Scientist: The starting design is a 65-residue minibinder against peptidoglycan-recognition protein 3-like isoform X1 from Macrosteles quadrilineatus.

Target: MVIDLNRPFEILPLKLVPRAEWGAQAATSRERYKEYPIRWVVVRFTESEECFSKEECSKVLQRLQREQMEQGLTDIKHNFMVGGDWSVYEGRGWKYKAGDPLTPDVEGVCLDVGYIGPSPQIRQINYPSIEMKNAYHRILEFGVNHGLVDRNFNTDSEFSSDRIHAILDPYLVSDVLKGDD

Starting design: MRPRSPEQIETVLDLLDGLNELGLVSLDDEEAFDAAFIEAGADDDEAFQRAADRYRRRIEEARRQ

How does it sit?

Colleague: Every structure and outcome here is a computed prediction, not a measurement. On the binder's first helix, Ile9, Leu13 and Leu16 cover target Tyr36, Trp94, Phe142 and Leu148, while acidic side chains pair with target Arg32 and Lys95. The second helix meets the target's Ile11 to Lys15 stretch and its helix bearing Phe142 and His146.

Scientist: Would Val12Leu+Leu24Pro+Leu27Glu+Glu31Arg be preferred for engaging the target?

Colleague: Yes, it is predicted to bind far better, and becomes the working design. Binder Pro24 reaches target Pro18, which the leucine did not, and may stiffen the loop between the helices. Binder Glu27 keeps target Pro13, Arg31 leaves it to graze target Ile11, and Leu12 still only brushes target His146. No single edit can take the credit.

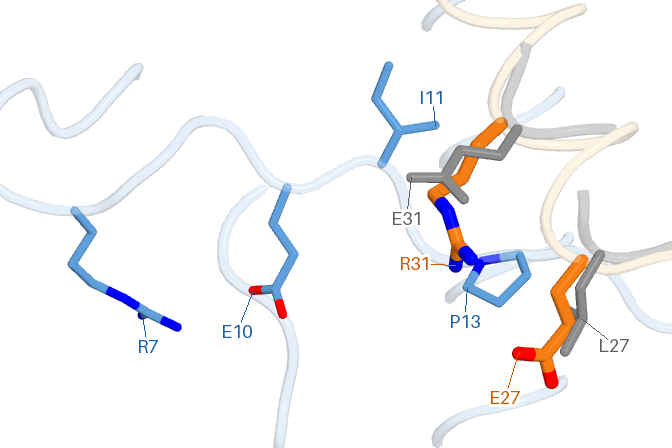
Leu27Glu+Glu31Arg near target Ile11 and Pro13, with old side chains gray, new ones orange and target residues blue. The close-ups each come from a single predicted structure, whose polar contacts are dashed; only those that persist from model to model count as bonds in the text.

Scientist: How would Leu13Gly+Leu16Tyr change the interaction?

Colleague: It is expected to weaken it greatly, leaving no reliable placement. Binder Leu13 nestles against target Tyr36, Trp94 and Lys95, and Leu16 against target Phe142. Glycine probably leaves a hollow and loosens the helix, while tyrosine may crowd its site.

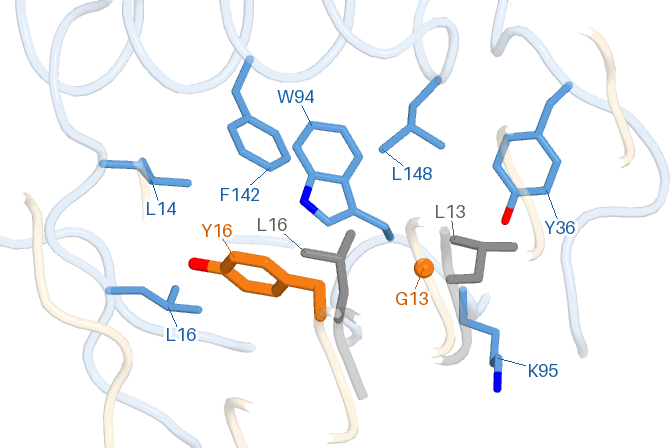
Leu13Gly+Leu16Tyr overlaid on the earlier pose, near target Tyr36, Trp94 and Phe142.

Scientist: Is Pro24Tyr+Asp34Leu a tighter or looser binder?

Colleague: Much looser, by prediction. Binder Tyr24 loses target Pro18. On the second helix, Leu34 touches target Ile11, Asn145 and His146 but cannot make aspartate's hydrogen bond to that histidine. The added packing apparently doesn't repay these losses.

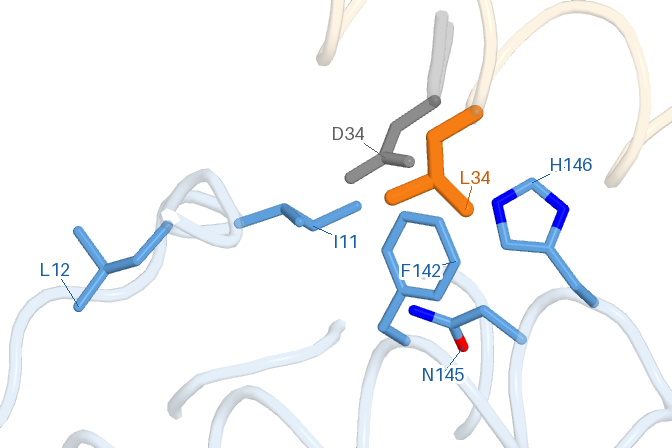
Asp34Leu near target Ile11, Asn145 and His146.

Scientist: Does Arg4Gln+Asn20Phe sacrifice binding strength?

Colleague: Yes, predicted strength falls. Binder Arg4, ahead of the first helix, hydrogen-bonds to the backbone of target His146, which glutamine merely skims. Binder Phe20 rests on target Leu16 and Glu90 but loses asparagine's hydrogen bond to Glu90. Either polar loss could matter.

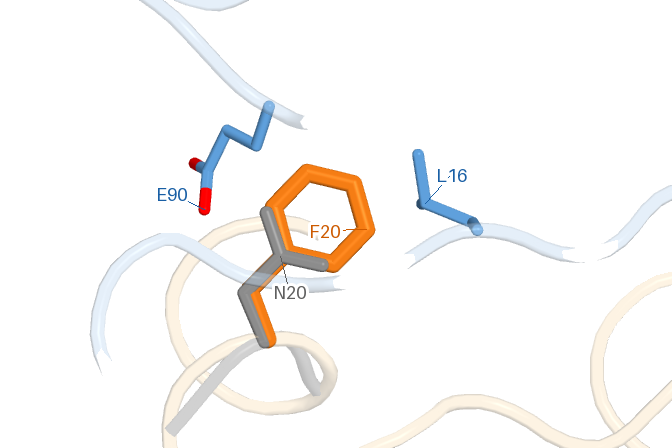
Asn20Phe near target Leu16 and Glu90.

Scientist: Is Arg31Met+Asp34Tyr predicted to bind more strongly?

Colleague: No, far more weakly, with no trustworthy pose. Binder Arg31 only grazes target Ile11, so the likelier cause is swapping Asp34, hydrogen-bonded to target His146, for a bulky ring.

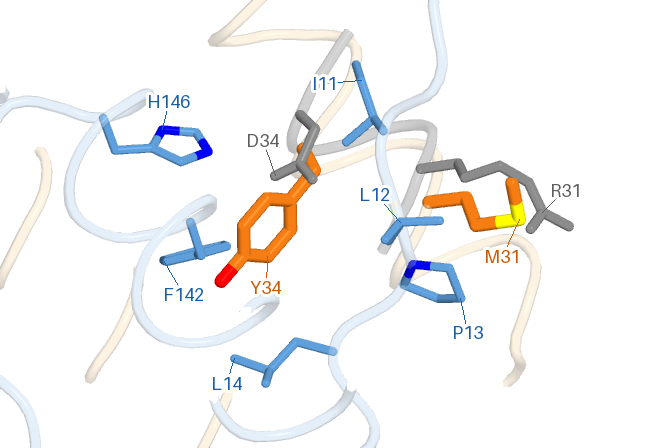
Arg31Met+Asp34Tyr overlaid on the earlier pose, near target Ile11 and His146.

Scientist: With Glu10Asp+Glu27Gln+Phe33Leu+Asp34Pro, does the binder become less sticky?

Colleague: Yes, much less in the prediction, and its position is uncertain. The shorter binder Asp10 may miss its salt-bridge partner, target Arg32, and Leu33 offers target Phe142 and His146 less surface than phenylalanine. Binder Gln27 removes a charge beside target Pro13, and Pro34 may kink the helix.

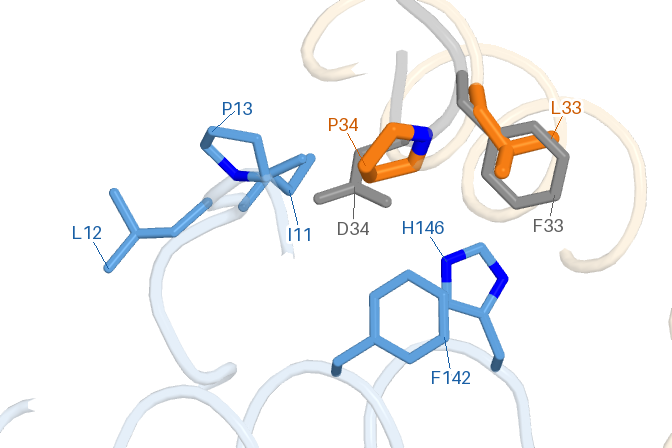
Phe33Leu+Asp34Pro near target Phe142 and His146.

Scientist: Would Asn20Lys+Asp34Val be preferred over the working design?

Colleague: No, the working design is predicted to bind far better. Binder Lys20 turns the hydrogen bond with target Glu90 into a salt bridge. However, Val34 trades the bond to target His146 for packing on target Ile11 and Phe142, and binder Leu13 loses target Trp94. Those losses seem to outweigh the new charge pair.

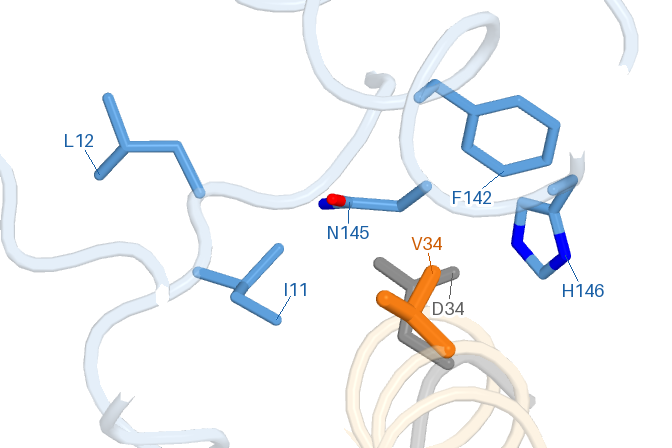
Asp34Val near target Ile11, Phe142 and His146.

Scientist: What would Asp14Gln+Leu16Lys+Glu30Tyr+Glu39Gln do to the interaction?

Colleague: Weaken it sharply, according to the model, and shift the pose. Binder Gln14 forfeits the salt bridge to target Lys95, and Gln39 releases target Phe9. Binder Tyr30 leaves target Pro13 and Leu14 for Lys15. Binder Lys16 bonds to target Leu14's backbone but puts a charge beside the oily target Phe142, probably a poor match.

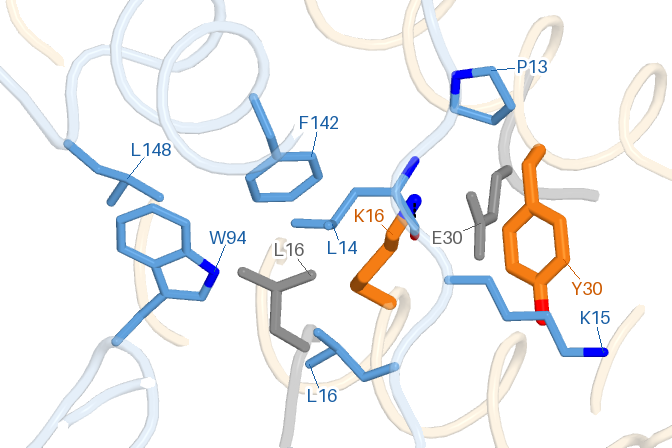
Leu16Lys+Glu30Tyr near target Leu14, Lys15 and Phe142.

Scientist: Is Ile9Glu+Glu30Lys tighter or looser?

Colleague: Far looser in the model, without a dependable pose. Binder Ile9 lies against target Tyr36 and Leu148, where burying a charge is probably costly. Binder Glu30 hydrogen-bonds to target Leu14's backbone, and lysine reverses its charge near target Lys15 and Arg138, possibly causing repulsion.

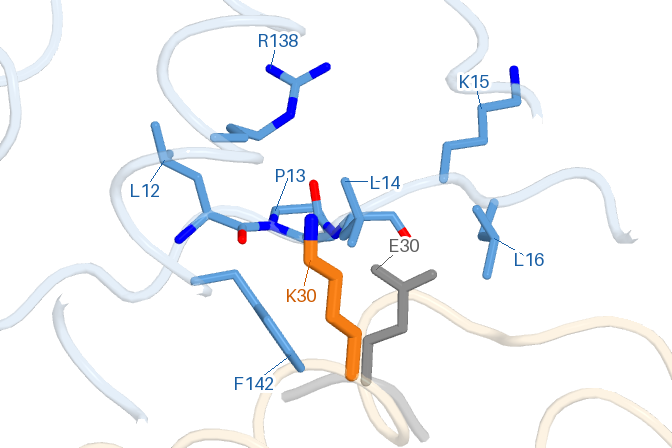
Glu30Lys overlaid on the earlier pose, near target Leu14, Lys15 and Arg138.

Scientist: Does Leu13Glu+Phe33Tyr give up strength?

Colleague: Yes, a great deal is predicted to go, and no clear pose emerges. Binder Glu13 brings a charge to target Tyr36 and Trp94, which neighboring target Lys95 apparently cannot offset. Binder Tyr33 adds a hydroxyl that may not fit beside target Phe142 and His146.

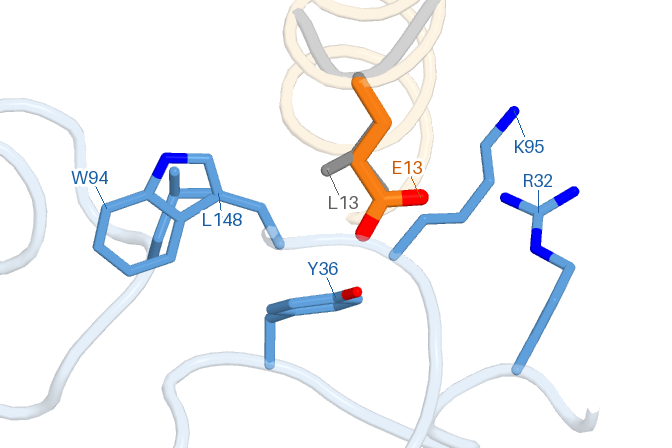
Leu13Glu overlaid on the earlier pose, near target Tyr36, Trp94 and Lys95.

Scientist: Should Glu10Asp+Leu13Glu+Glu27Ala+Glu39Asp bind more strongly?

Colleague: No, it is predicted to bind much more weakly, with no settled placement. The edits at binder positions 10, 27 and 39 shorten side chains touching target Arg32, Pro13 and Phe9, respectively. Binder Glu13 recurs with different companions, which adds to the suspicion that the aromatic patch disfavors charge.

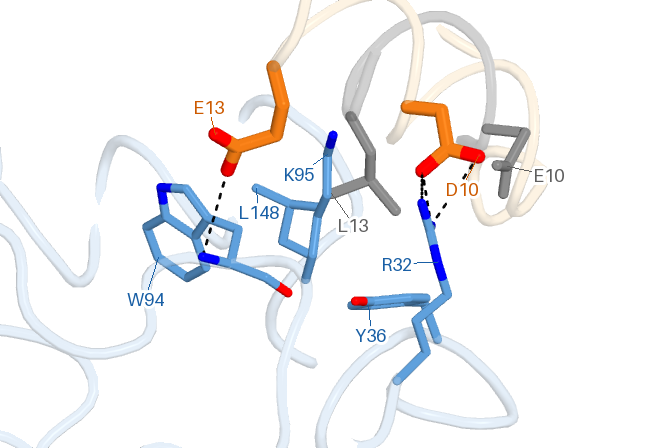
Glu10Asp+Leu13Glu near target Arg32, Tyr36 and Trp94.

Scientist: Does Ile9His+Pro24Lys+Phe33Asn+Asp34Asn make the binder less sticky?

Colleague: Yes, computed binding drops steeply and the pose is unresolved. Polar groups replace the binder's nonpolar contacts with target Tyr36, Leu148, Pro18 and Phe142. Binder Asn34 could in principle still bond to target His146, but its effect can't be separated here.

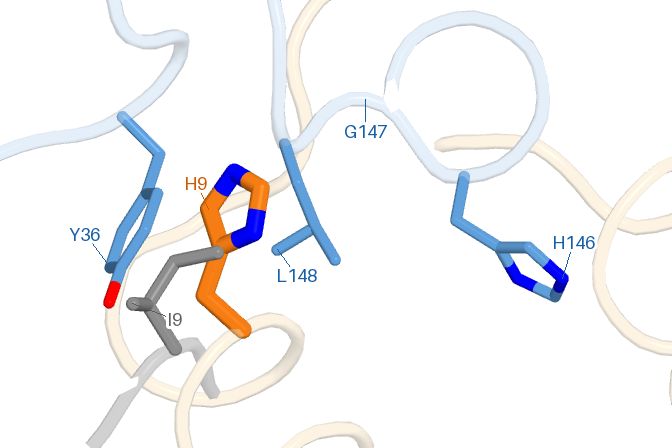
Ile9His near target Tyr36 and Leu148.

Scientist: Would Leu16Met+Asp34Pro engage the target better?

Colleague: No, the prediction strongly favors the working design. Binder Met16 keeps target Phe142 and adds Trp94, but Pro34 gives up the bond to target His146. Binder Glu27 also loses target Pro13, and Glu30 its bond to target Leu14, suggesting that proline disturbs the second helix.

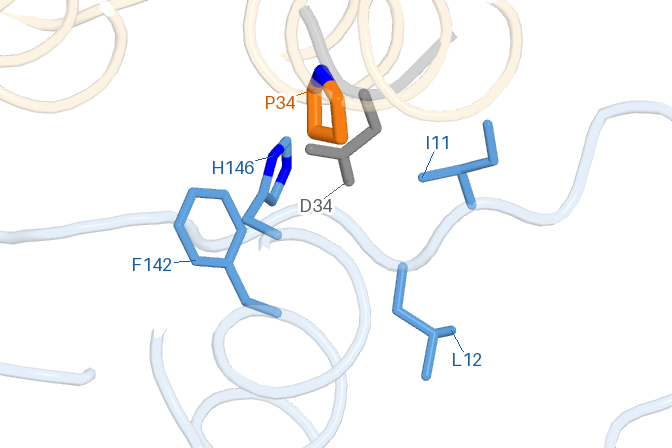
Asp34Pro near target Ile11, Phe142 and His146.

Scientist: How would Ile9Met+Leu13Asn affect the interaction?

Colleague: Predicted binding weakens greatly, with no credible pose. Binder Met9 stays nonpolar beside target Tyr36 and Leu148, though it is more flexible. Binder Asn13 sets a polar amide against target Trp94, which seems the more disruptive edit.

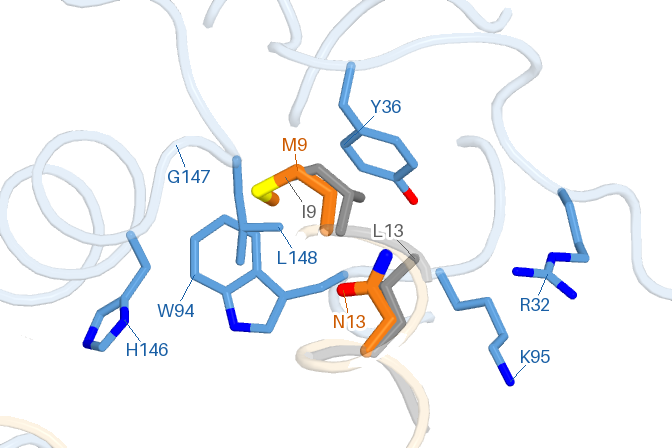
Ile9Met+Leu13Asn overlaid on the earlier pose, near target Tyr36, Trp94 and Leu148.

Scientist: Is Leu13Tyr+Leu16Met the tighter or the looser binder?

Colleague: Much looser, the model says, and it cannot be placed confidently. Binder Met16 still meets target Phe142 in another mutant, so suspicion falls on Tyr13. The site at target Tyr36 and Trp94 seems to need leucine's size as well as its nonpolar character.

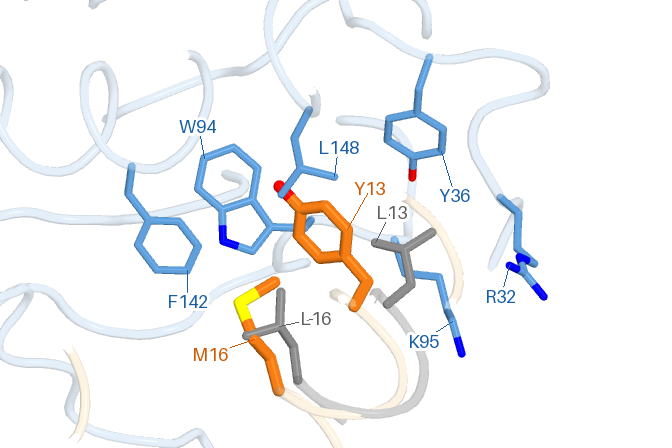
Leu13Tyr+Leu16Met overlaid on the earlier pose, near target Tyr36, Trp94 and Phe142.

Scientist: Does Thr11Ile+Glu30Met cost binding strength?

Colleague: No, predicted strength improves, and this becomes the working design. Binder position 11 makes no steady contact either way. Binder Met30 gives up glutamate's hydrogen bond but lies against target Leu14 and Phe142, while binder Val25 and Glu27 gain backbone hydrogen bonds with target Leu16 and Leu14, respectively. A flexible nonpolar chain may let the backbones meet in a way tyrosine and lysine don't, though the two edits aren't separated.

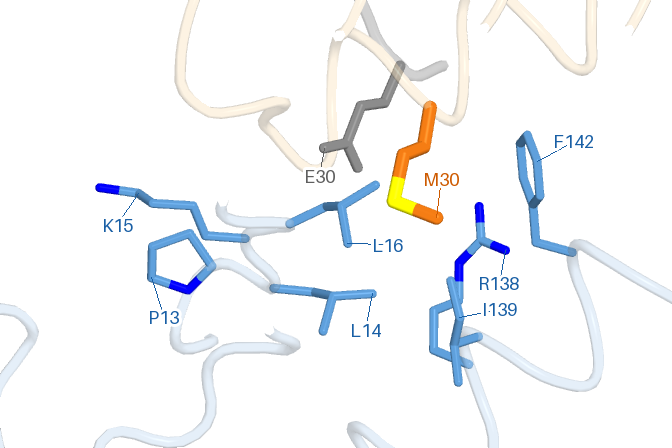
Glu30Met near target Leu14, Leu16 and Phe142.

Scientist: Is Asp14Pro+Glu27Met expected to bind more strongly?

Colleague: No, the prediction is far weaker. Binder Pro14 loses the salt bridge to target Lys95 and may bend the first helix, as neighboring Leu13 lets go of target Trp94. Binder Met27 keeps the backbone bond to target Leu14 but loses the salt bridge that Glu27 now makes with target Arg138.

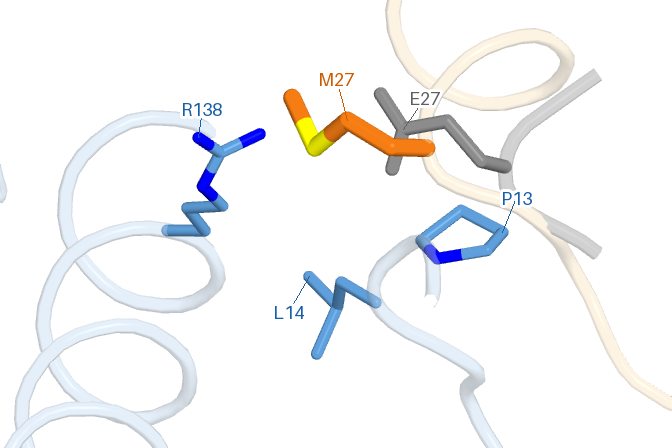
Glu27Met near target Leu14 and Arg138.

Scientist: With Glu39Ala+Ala40Ser, is the binder less sticky?

Colleague: No, it is predicted to be stickier, and both edits stay. In the working design these binder loop positions have no steady contact with the target, nor do they gain any, so the contacts don't explain the improvement.

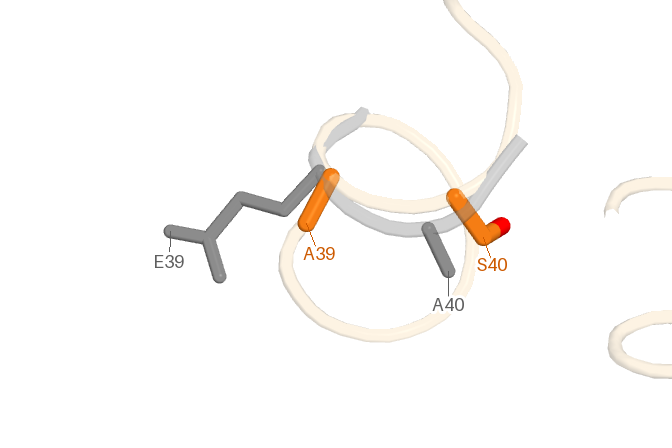
Glu39Ala+Ala40Ser, with no target residue close enough to draw.

Scientist: Which design is best overall?

Colleague: That mutant, carrying Thr11Ile+Val12Leu+Leu24Pro+Leu27Glu+Glu30Met+Glu31Arg+Glu39Ala+Ala40Ser. It is predicted to bind far better than the start, with a confidently modelled interface.

Final design: MRPRSPEQIEILLDLLDGLNELGPVSEDDMRAFDAAFIASGADDDEAFQRAADRYRRRIEEARRQ

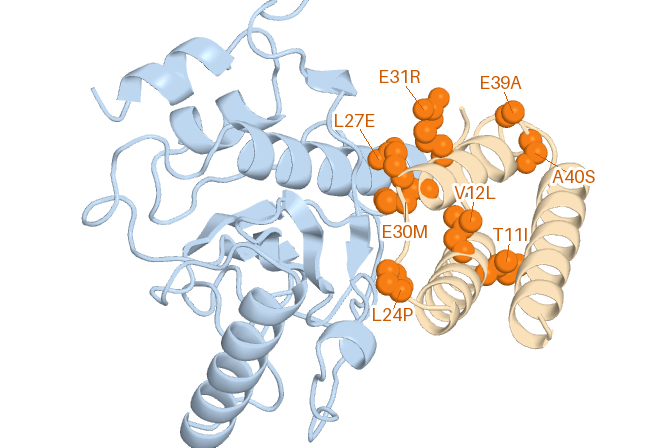
The final complex, with the target pale blue, the binder pale orange and side chains differing from the start as orange spheres.

Scientist: So what does this target want from a binder?

Colleague: Every mutant combines edits, so individual preferences are inferences. The predictions favor a nonpolar core of binder Ile9, Leu13 and Leu16 against target Tyr36, Trp94, Leu148 and Phe142, joined by Met30 and Phe33 around Phe142. Around it they favor acids: binder Glu10 for target Arg32, Asp14 and Asp17 for target Lys95, Glu27 for target Arg138, and Asp34 for target His146. Binder Asn20 suits target Glu90, and Pro24 sits in a turn leading into backbone pairing with target Leu14 and Leu16.

They disfavor charges in the core, prolines within the helices, and trading hydrogen bonds or salt bridges for packing, with position 30 the exception. Above all, they favor keeping binder Leu13 and Asp34, since every mutant replacing either is predicted to bind far worse.